# Variants of an antibody Fv against a bacterial phosphopantetheine-binding protein

The surface covered by the binder was a mixed one: the exposed side of a helix, rich in glutamine, serine and glutamate, together with neighbouring loops that carried both acidic and basic side chains. It belonged to a phosphopantetheine-binding protein from Bacillota, a member of the family of small carrier proteins. All structures and rankings below were computed from predicted complexes; nothing was measured, and whether any design truly binds is unknown.

Target: MEEKIVRVIKENISRPVSLDKESSLAANGIDSIEFITIVIALEEEFDIKFGDMQLVYSNYKTLGQLLSTVQQVIEEKNN

Starting Fv, heavy then light chain: VH: DVQLQESGPSLVKPSQTLSLTCSVTGDSITSNYWSWIRKFPGNRLEYMGYVHYNGNTYYNPSLKSRISITRDTSKNQYYLDLNSVTTEDTATYYCANERRGYWGQGTLVTVSA VL: DIVLTQSPATLSVTPGNSVSLSCRASQSVFGDLHWYQQKSHESPRLLIKYVFFRASGIPSRFRGRGRGTRFRLSINSVETEDFGMYFCQQDYNDVYTFGGGTKLEIK

Predicted structure:
């Protein structure tokens, strides 16, 4: 599951960087515009819908928090 | 490889200041968050505080009047000072970057008259 | 402070059986929930970060699940090396807290 989420993210950023869960979104090469593209791609790939607070770029202190939020939403759909 | 090593006294008298040093190798203390965590008898863990890579500190509110965490970037060390200790401060003290899985071996500090 | 309540306090299990450990937060911590193991006379060991993600070198029998305020650590087919203390930890706000721990012991 994590590998699939990471693949979608990497396909939607402009720089080929190694991702670090402990780093900010910006430090991982994800600005607020790319974040929107990534969220749309994740919703399509996993057939999920993010809530309003989950769509706010500044709510994610680290990439790890974003990945965990995505997986929580996927698992909630499948429950 | 990142390694952390605690050093300092193993016995401190009540009302004194407990002072510990964490020596960090394999990473710069200006590149991560660096924490002090303690384990009491009975296996309870307490997060004491951390120093941010920009030098700012954050302290557990229960300790805020007594705790100070400082660093010396030239030695790549950071420090714990805990003032006015009592026997309730007897614990094993760890320095850590717990989010990245780095821990010192821990040092037992006993507070006794 | 965000209080993390772990249950049960002690869990007795025969090796080979599976267990599930609970951690409940007093308010939502979103994805900022992590799990540590501590064996006697050792430093804590990071097991799971951000609810789901095993740290490097952690066997796949350890699995994290949860959302919001309710989290679980599962150990499938417990091995003798797994006995010890298990702690959840949150770092959602600036004041990080640990749960009270669950002791996993041989039945």
């Amino acid at each position: 599951m994590e590998e699939k989420i990471v693949r979608v993210i990497k396909e939607n950023i402009s720089r080929p960087v190694s991702l670090d869960k402990e780093s900010s979104l910006a430090a991982n090469g994800i600005d607020s515009i790319e974040f929107i593209t990534i969220v749309i791609a994740l919703e399509e790939e996993f057939d999920i819908k993010f809530g309003d607070m989950q769509l706010v770029y500044s709510n994610y202190k680290t990439l790890g928090q974003l990945l965990s939020t995505v997986q929580q939403v996927i698992e909630e759909k499948n429950n | 490889d990142v390694q952390l090593q605690e050093s300092g006294p193993s016995l401190v008298k009540p009302s004194q200041t407990l002072s510990l040093t964490c020596s960090v190798t394999g990473d710069s203390i200006t590149s991560n968050y660096w924490s002090w965590i303690r384990k009491f008898p009975g296996n309870r863990l307490e997060y004491m505080g951390y120093v941010h890579y920009n030098g700012n500190t954050y302290y557990n509110p229960s300790l805020k009047s007594r705790i100070s965490i400082t660093r010396d970037t030239s030695k790549n060390q950071y420090y714990l000072d805990l003032n006015s200790v009592t026997t309730e401060d007897t614990a094993t003290y760890y320095c850590a970057n717990e989010r990245r899985g780095y821990w010192g071996q821990g040092t037992l500090v006993t507070v006794s008259a | 402070d965000i209080v993390l309540t772990q249950s049960p306090a002690t869990l007795s299990v025969t090796p080979g059986n599976s267990v599930s450990l609970s951690c409940r937060a007093s308010q939502s911590v979103f994805g900022d929930l992590h799990w540590y193991q501590q064996k006697s006379h050792e430093s804590p060991r990071l097991l799971i970060k951000y609810v789901f993600f095993r740290a490097s070198g952690i066997p796949s029998r350890f699995r994290g699940r949860g959302r919001g305020t309710r989290f679980r650590l599962s150990i499938n087919s417990v091995e003798t090396e797994d006995f010890g203390m298990y702690f959840c930890q949150q770092d959602y706000n600036d004041v990080y807290t640990f749960g009270g721990g669950t002791k996993l012991e041989i039945k």

Numbering was sequential along each chain. Binder residues carry the prefix H: or L:, and residues without a prefix belong to the target. In the starting model, the light chain covered the helix from Gly64 to Glu76. L:Tyr50 packed on Lys21, Glu22, Gly64 and Gln65 and hydrogen-bonded to Glu22 and Thr62, while L:Phe52 and L:Phe53 packed along the helix, the latter also reaching Glu2 and Lys21. Basic residues met acidic ones: H:Arg99 and L:Lys49 paired with Glu22, H:Arg100 with Asp20, L:Arg65 with Glu75 and L:Arg67 with Glu76.

## 1. Mutations at L:30, L:50 and L:92

The first variant combined L:phenylalanine 30 to leucine, L:tyrosine 50 to asparagine and L:tyrosine 92 to asparagine. It ranked far worse than the starting design, which was kept. L:Tyr50 had been the most connected residue of the interface, and L:Phe30 and L:Tyr92 had given backbone hydrogen bonds to Gln72 and Lys61. The variant could not be placed reliably on the target. Loss of the aromatic ring at position 50 may have contributed, but the mutations were not separated.

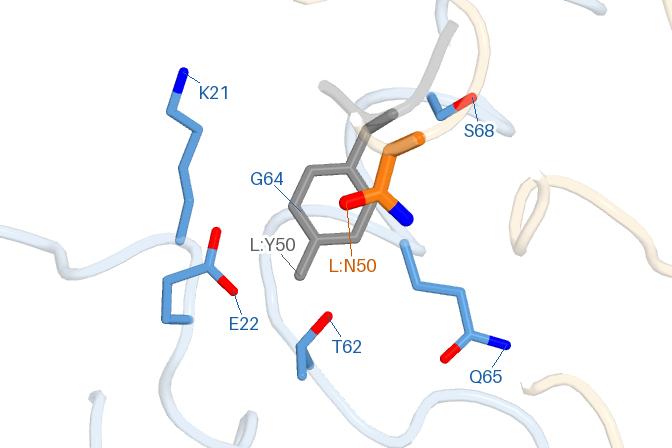
Close-up of L:tyrosine 50 to asparagine near Lys21, Glu22, Thr62, Gly64, Gln65 and Ser68, with the old side chain gray, the new one orange and target residues blue. The close-ups each come from a single predicted structure, whose polar contacts are dashed; a bond that most other predictions lack is treated as absent in the text.

## 2. Mutations at H:98 and L:96

Next came H:glutamic acid 98 to aspartic acid with L:tyrosine 96 to proline. This variant ranked better and became the best design so far. Neither position held a steady target contact before or after. The changes appeared elsewhere: L:Phe30 now packed on Asn59 and Tyr60 and gave up its bond to Gln72, and L:Asp32 formed a salt bridge with Lys61. An indirect shift of the binder is a possible reason, though the contacts do not prove it.

## 3. Mutations at H:31 and L:53

H:serine 31 to asparagine was paired with L:phenylalanine 53 to tyrosine. The variant ranked far worse, and the best design so far stayed in place. H:Ser31 had made no steady contact, whereas L:Phe53 had packed on Glu2, Lys21, Leu67 and Ser68. No dependable binding pose was predicted, so new contacts could not be read. Tyrosine keeps the aromatic ring, and the old contacts alone do not explain the size of the drop.

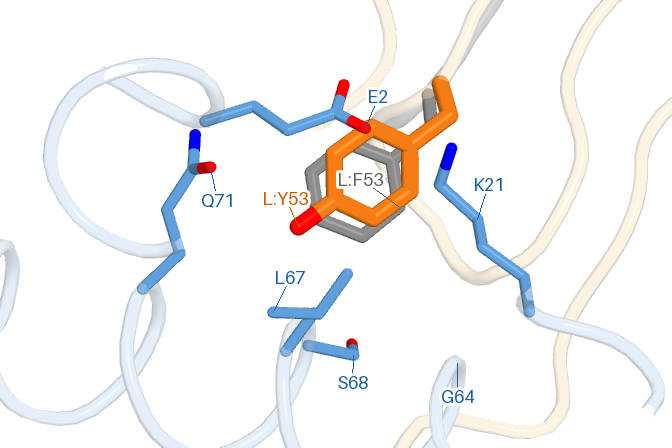
Close-up of L:phenylalanine 53 to tyrosine, the variant laid onto the earlier design's pose, near Glu2, Lys21, Gly64, Leu67, Ser68 and Gln71.

## 4. Mutations at L:30, L:31, L:32 and L:92

Four light-chain mutations were made together: phenylalanine 30 to asparagine, glycine 31 to aspartic acid, aspartic acid 32 to asparagine and tyrosine 92 to phenylalanine. The result ranked far worse and was set aside. Beforehand, L:Phe30 had packed on Asn59 and Tyr60, L:Asp32 had paired with Lys61 and hydrogen-bonded to Gln65, and L:Tyr92 had held Lys61 through its backbone. The model lost a trustworthy placement. A small polar asparagine at position 30 probably offered less packing than phenylalanine, but any of the four could have been responsible.

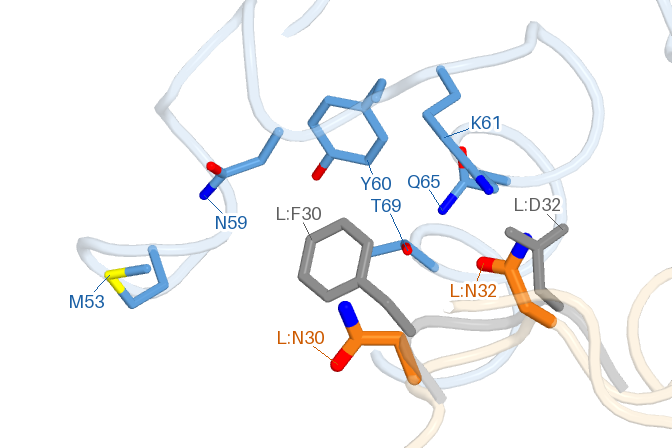
Close-up of L:phenylalanine 30 to asparagine and L:aspartic acid 32 to asparagine, the variant laid onto the earlier design's pose, near Met53, Asn59, Tyr60, Lys61, Gln65 and Thr69.

## 5. Mutations at H:99, L:50, L:52 and L:92

This variant carried H:arginine 99 to lysine, L:tyrosine 50 to threonine, L:phenylalanine 52 to tryptophan and L:tyrosine 92 to arginine. Again the ranking was far worse, and the best design so far was unchanged. The mutations touched the salt bridge from H:Arg99 to Glu22, the broad contacts of L:Tyr50, the packing of L:Phe52 on Ser68, Gln71, Gln72 and Glu75, and the L:Tyr92 backbone bond to Lys61. With no reliable pose, their effects could not be divided. Threonine is too small to replace the packing of tyrosine 50, which may be part of the answer.

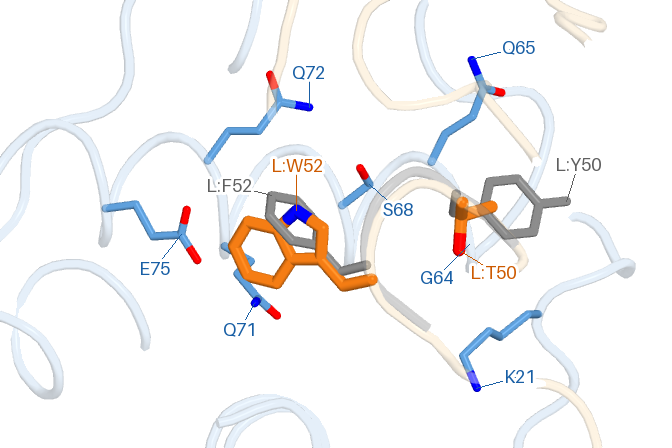
Close-up of L:tyrosine 50 to threonine and L:phenylalanine 52 to tryptophan, the variant laid onto the earlier design's pose, near Lys21, Gly64, Gln65, Ser68, Gln71, Gln72 and Glu75.

## 6. Mutations at L:30, L:53 and L:92

L:phenylalanine 30 to isoleucine, L:phenylalanine 53 to tyrosine and L:tyrosine 92 to asparagine were tested as a set. Far worse was the ranking, so the variant was not carried forward. The affected contacts were the packing of L:Phe30 on Asn59 and Tyr60, that of L:Phe53 around Leu67 and Ser68, and the L:Tyr92 backbone bond to Lys61. The predicted position was too uncertain to interpret, and the old contacts did not reveal which mutation did the harm.

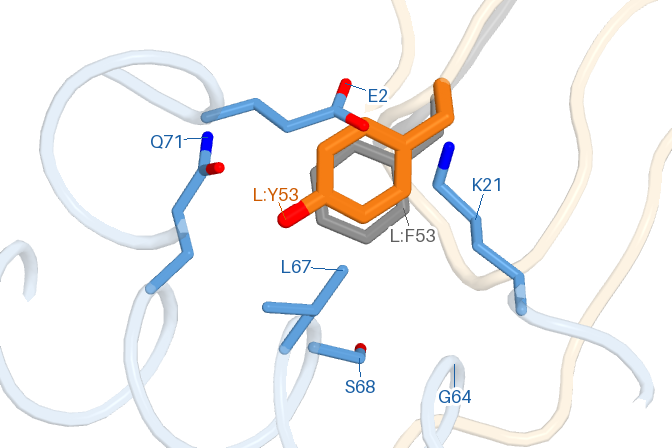
Close-up of L:phenylalanine 53 to tyrosine, the variant laid onto the earlier design's pose, near Glu2, Lys21, Gly64, Leu67, Ser68 and Gln71.

## 7. Mutations at H:52, L:30 and L:92

H:histidine 52 to aspartic acid joined L:phenylalanine 30 to isoleucine and L:tyrosine 92 to asparagine. The variant ranked better and became the best design so far. H:52 had no steady contact in either version. L:Ile30 still packed on Tyr60, though no longer on Asn59, and L:Asn92 kept its backbone bond to Lys61 while its side chain gained one to Gln65. That polar pairing may have helped, even though L:Asp32 lost its salt bridge with Lys61. Since L:Ile30 and L:Asn92 had also been present in the preceding variant, they were evidently not sufficient to cause its failure.

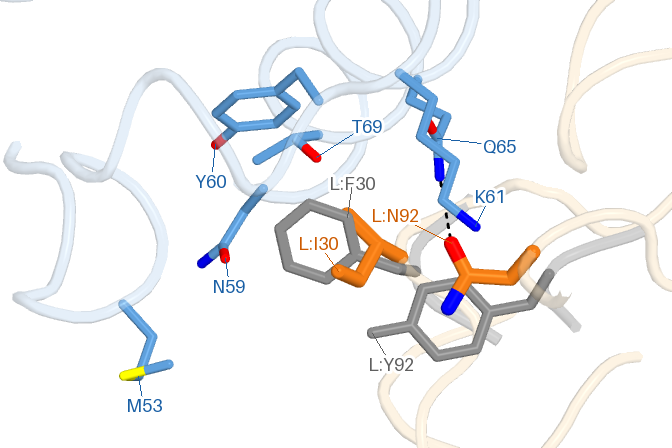
Close-up of L:phenylalanine 30 to isoleucine and L:tyrosine 92 to asparagine near Met53, Asn59, Tyr60, Lys61, Gln65 and Thr69.

## 8. Mutations at L:29 and L:50

With L:valine 29 to leucine and L:tyrosine 50 to leucine, the variant ranked far worse, and the previous design was retained. Here the pose could be read. L:Val29 had only grazed Gln65, but L:Tyr50 had packed on four residues and bonded through its side chain to Glu22, Thr62 and the Lys21 backbone. L:Leu50 kept only packing on Gly64 and the backbone bond to Ser68. Leucine has no hydroxyl or aromatic ring, a likely reason for the loss. H:Arg100 also stopped packing on Glu22, and L:Asn92 lost its bond to Gln65.

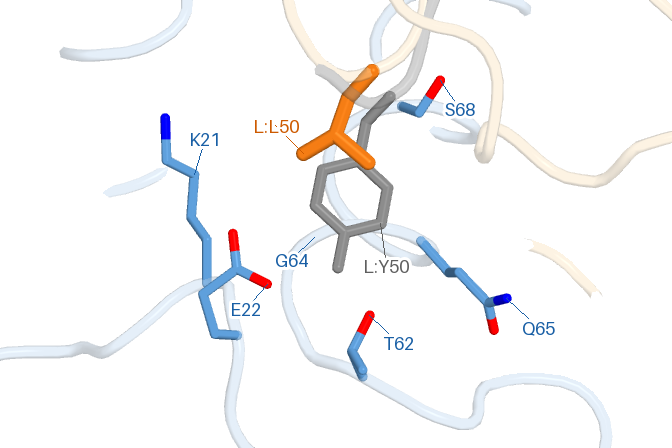
Close-up of L:tyrosine 50 to leucine near Lys21, Glu22, Thr62, Gly64, Gln65 and Ser68.

## 9. Mutations at H:99, L:31, L:52 and L:53

H:arginine 99 to leucine, L:glycine 31 to asparagine, L:phenylalanine 52 to tyrosine and L:phenylalanine 53 to asparagine made up this variant. It ranked far worse and was dropped. H:Arg99 and L:Gly31 had been only marginal contacts by then, near Glu22 and Ser68, while the two phenylalanines had packed on the helix. The model could no longer settle the binder on its site. Replacing aromatic L:Phe53 with small, polar asparagine probably cost packing, but its share of the loss is unknown.

## 10. Mutations at L:50 and L:52

L:tyrosine 50 to arginine and L:phenylalanine 52 to threonine were introduced together. They ranked far worse than the best design so far, which remained the reference. The pair replaced the packing and hydrogen bonds of L:Tyr50 around Lys21, Glu22 and Thr62, and the packing of L:Phe52 from Ser68 to Glu75. No firm pose emerged. Threonine is much smaller than phenylalanine and could hardly have filled the same space, although arginine 50 may have been equally costly.

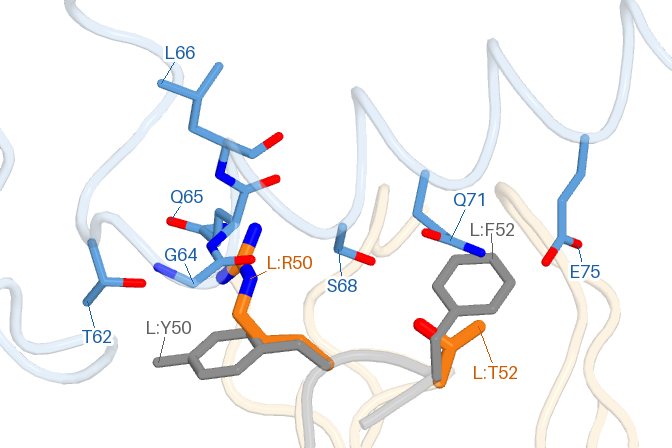
Close-up of L:tyrosine 50 to arginine and L:phenylalanine 52 to threonine, the variant laid onto the earlier design's pose, near Thr62, Gly64, Gln65, Leu66, Ser68, Gln71 and Glu75.

## 11. Mutations at L:30, L:50, L:52 and L:92

The light chain next received isoleucine 30 to serine, tyrosine 50 to glutamine, phenylalanine 52 to tyrosine and asparagine 92 to serine. The variant ranked far worse and was rejected. It altered packing on Tyr60, the L:Tyr50 network, packing on the helix and the L:Asn92 bonds to Lys61 and Gln65, all at once. The prediction gave no secure arrangement. Glutamine can hydrogen-bond but lacks an aromatic ring, which may explain part of the drop.

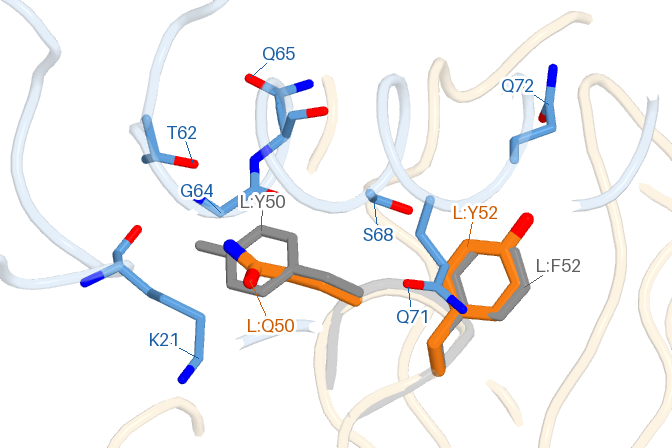
Close-up of L:tyrosine 50 to glutamine and L:phenylalanine 52 to tyrosine, the variant laid onto the earlier design's pose, near Lys21, Thr62, Gly64, Gln65, Ser68, Gln71 and Gln72.

## 12. Mutations at L:32 and L:93

L:aspartic acid 32 to tyrosine was combined with L:asparagine 93 to threonine. Despite a readable pose, the variant ranked far worse and was not kept. L:Asp32 had packed on Gln65; L:Tyr32 packed on both Lys61 and Gln65 and hydrogen-bonded to Gln65 and the Lys61 backbone. Position 93 had no steady contact throughout. However, L:Asn92 lost both its bonds, to Lys61 and Gln65. The bulkier tyrosine may have displaced it, so local gains did not ensure a better ranking.

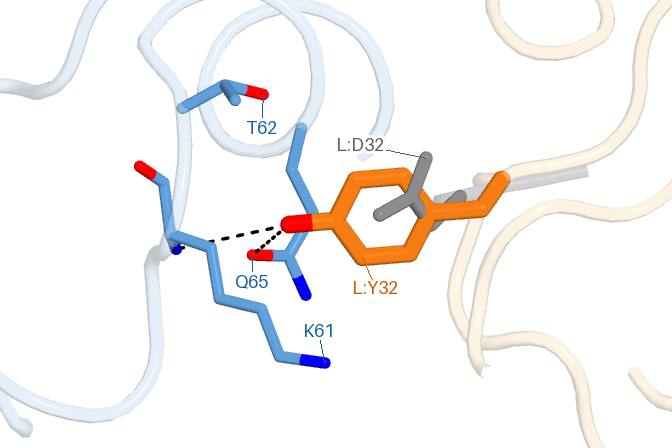
Close-up of L:aspartic acid 32 to tyrosine near Lys61, Thr62 and Gln65.

## 13. Mutations at L:31 and L:50

The mutations were L:glycine 31 to threonine and L:tyrosine 50 to threonine. Their variant ranked far worse, leaving the best design so far untouched. L:Gly31 had lain at the margin of Ser68, while L:Tyr50 had linked Lys21, Glu22, Thr62, Gly64, Gln65 and Ser68. The variant had no well-defined placement. The small, non-aromatic threonine at position 50 is a plausible cause, but the change at position 31 cannot be excluded.

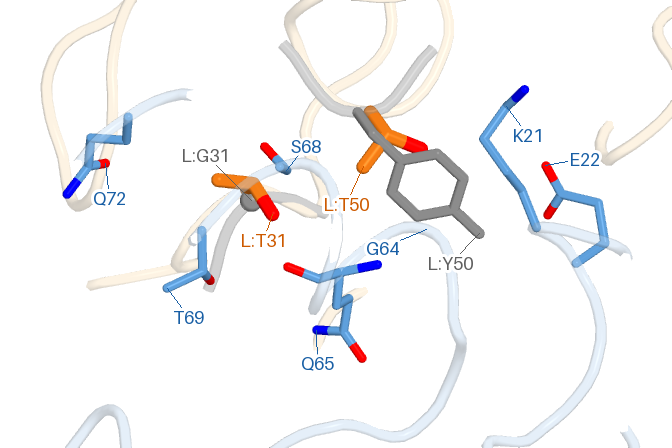
Close-up of L:tyrosine 50 to threonine and L:glycine 31 to threonine, the variant laid onto the earlier design's pose, near Lys21, Glu22, Gly64, Gln65, Ser68, Thr69 and Gln72.

## 14. Mutations at H:99, L:30, L:50 and L:52

Here H:arginine 99 to lysine accompanied L:isoleucine 30 to glycine, L:tyrosine 50 to phenylalanine and L:phenylalanine 52 to isoleucine. The ranking fell far below that of the best design so far, which stood. Packing by L:Ile30 on Tyr60 and by L:Phe52 on the helix was at stake, as were the hydrogen bonds of L:Tyr50. The binder's position became unclear. Phenylalanine retains the ring of tyrosine but not its hydroxyl, so lost side-chain hydrogen bonds may have mattered among the four changes.

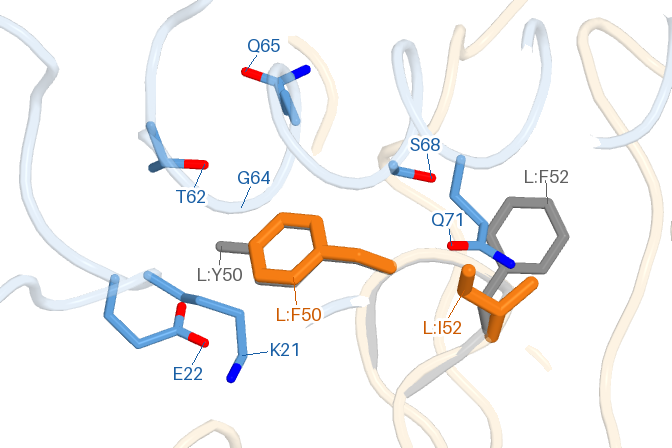
Close-up of L:tyrosine 50 to phenylalanine and L:phenylalanine 52 to isoleucine, the variant laid onto the earlier design's pose, near Lys21, Glu22, Thr62, Gly64, Gln65, Ser68 and Gln71.

## 15. Mutations at H:99, L:51 and L:53

H:arginine 99 to lysine, L:valine 51 to serine and L:phenylalanine 53 to proline formed the next set. This variant ranked far worse, and its mutations were discarded. H:Arg99 and L:Val51 had made only slight contact with Glu22 and Ser68, whereas L:Phe53 had packed on Glu2, Lys21, Leu67 and Ser68. The new complex was not predicted with confidence. Proline lacks the aromatic ring of phenylalanine, a probable but unisolated source of the loss.

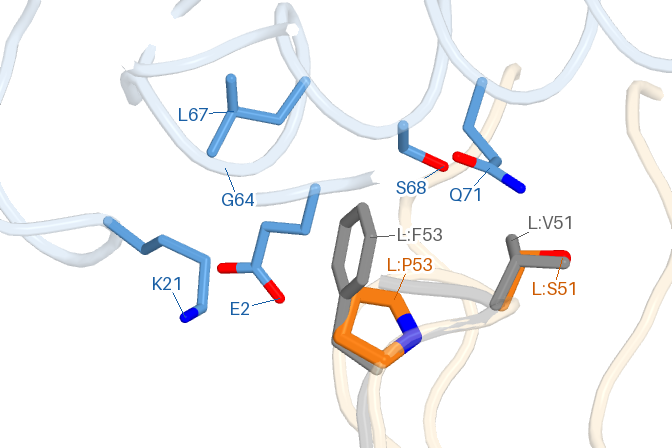
Close-up of L:phenylalanine 53 to proline and L:valine 51 to serine, the variant laid onto the earlier design's pose, near Glu2, Lys21, Gly64, Leu67, Ser68 and Gln71.

## 16. Mutations at L:32, L:49, L:51 and L:53

Four more light-chain mutations followed: aspartic acid 32 to serine, lysine 49 to arginine, valine 51 to threonine and phenylalanine 53 to tyrosine. Together they ranked better, giving a new best design so far. L:Tyr53 kept the former packing, extended it to Gln71, and hydrogen-bonded to Gln71 and the Leu67 backbone. L:Arg49 preserved the salt bridge with Glu22, L:Ser32 hydrogen-bonded to Gln65, and L:Thr51 still only skimmed Ser68. The added hydroxyl at position 53 may have helped, though the same mutation had twice appeared in variants that ranked far worse; its value seemed to depend on its companions.

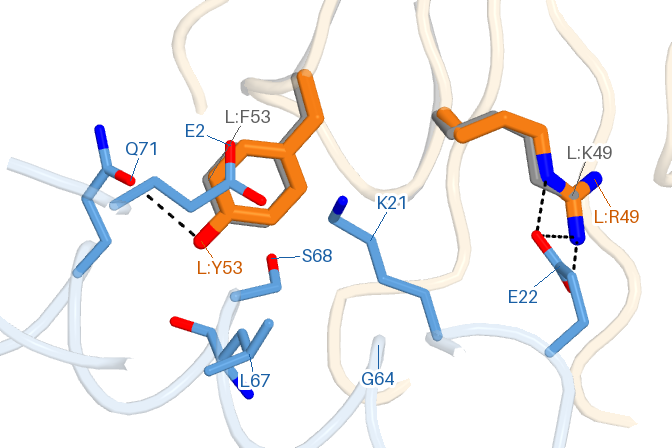
Close-up of L:phenylalanine 53 to tyrosine and L:lysine 49 to arginine near Glu2, Lys21, Glu22, Gly64, Leu67, Ser68 and Gln71.

## 17. Mutations at L:51 and L:52

L:threonine 51 to isoleucine and L:phenylalanine 52 to tryptophan gave a variant that ranked worse, though not far worse, and it was not adopted. L:Trp52 retained packing on Ser68, Gln71, Gln72 and Glu75 and added hydrogen bonds to Ser68, while L:Ile51 remained a marginal contact. Against these gains, L:Arg67 lost its salt bridge with Glu76. That lost charge pairing may have weighed against the variant, but the contacts do not settle the matter.

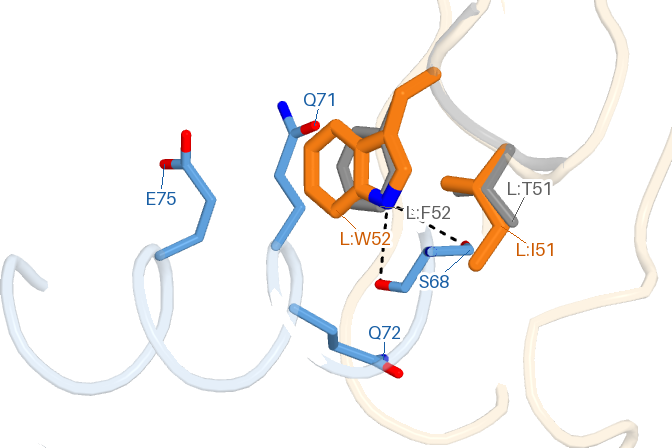
Close-up of L:phenylalanine 52 to tryptophan and L:threonine 51 to isoleucine near Ser68, Gln71, Gln72 and Glu75.

## 18. Mutations at H:100, L:30, L:49 and L:50

The variant combined H:arginine 100 to tyrosine, L:isoleucine 30 to phenylalanine, L:arginine 49 to lysine and L:tyrosine 50 to tryptophan. It ranked far worse, so the best design so far was again retained. H:Tyr100 still packed on Glu22 but lost the salt bridge with Asp20, as expected for an uncharged side chain. L:Trp50 kept its packing but none of the side-chain hydrogen bonds, and L:Phe30 moved from Tyr60 and Gln65 to Met53 and Asn59. L:Lys49 held its salt bridge with Glu22. The salt bridge from L:Arg67 to Glu76 was also lost.

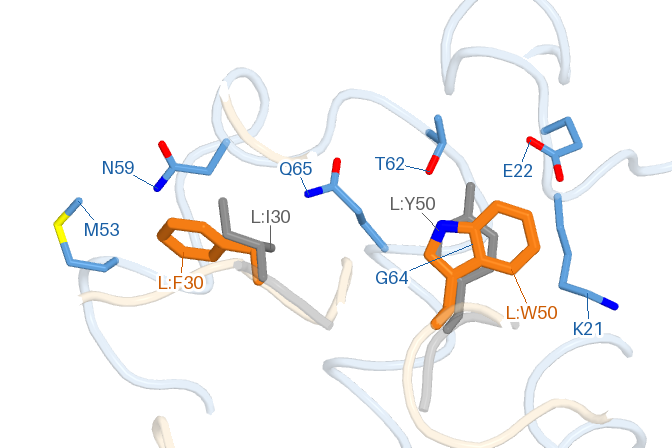
Close-up of L:tyrosine 50 to tryptophan and L:isoleucine 30 to phenylalanine near Lys21, Glu22, Met53, Asn59, Thr62, Gly64 and Gln65.

## The final design

The overall best was the variant of section 16, which also carried the mutations adopted in sections 2 and 7. It ranked far better than the starting design, and its interface was predicted with confidence.

Final Fv, heavy then light chain: VH: DVQLQESGPSLVKPSQTLSLTCSVTGDSITSNYWSWIRKFPGNRLEYMGYVDYNGNTYYNPSLKSRISITRDTSKNQYYLDLNSVTTEDTATYYCANDRRGYWGQGTLVTVSA VL: DIVLTQSPATLSVTPGNSVSLSCRASQSVIGSLHWYQQKSHESPRLLIRYTFYRASGIPSRFRGRGRGTRFRLSINSVETEDFGMYFCQQDNNDVPTFGGGTKLEIK

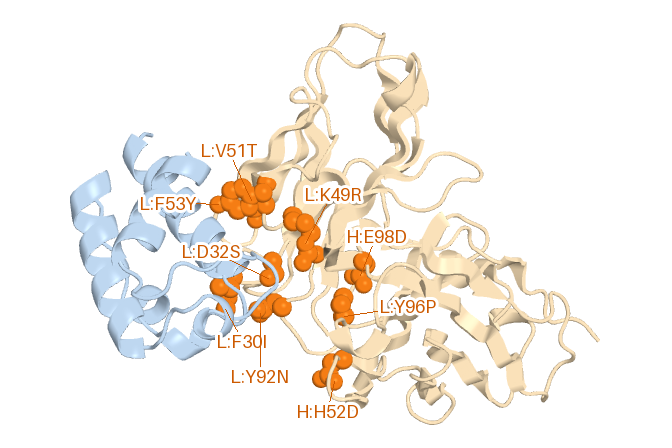
The whole final complex, with the target pale blue, the binder pale orange and the side chains that differ from the start shown as orange spheres.

## What this target wants from a binder

The predictions favored a light chain centred on L:Tyr50, with an aromatic ring to pack beside Lys21, Glu22, Gly64 and Gln65 and a hydroxyl to hydrogen-bond. Every replacement there ranked far worse, including phenylalanine and tryptophan, although always alongside other mutations. Phenylalanine was likewise the favored residue at L:52, against Ser68, Gln71, Gln72 and Glu75; tryptophan came closest to matching it. At L:53 an aromatic residue was favored, with tyrosine succeeding only in the later background, and asparagine and proline appeared in variants that failed.

Around the rim, the predictions favored basic side chains facing acidic ones: H:Arg100 toward Asp20, arginine or lysine at L:49 toward Glu22, and L:Arg67 toward Glu76. Isoleucine at L:30, serine at L:32 and asparagine at L:92 suited the final design near Tyr60, Lys61 and Gln65, but none was tested alone. The safest course was to avoid small or non-aromatic residues at L:50 and L:53, to leave L:Phe52 in place, and to be wary of bulk at L:32. Substitutions at L:31 and H:99 also appeared only in variants that ranked far worse, though their own contributions remain unresolved. Finally, extra contacts were no guarantee of a better ranking, and mutations made together should be separated before any one is credited.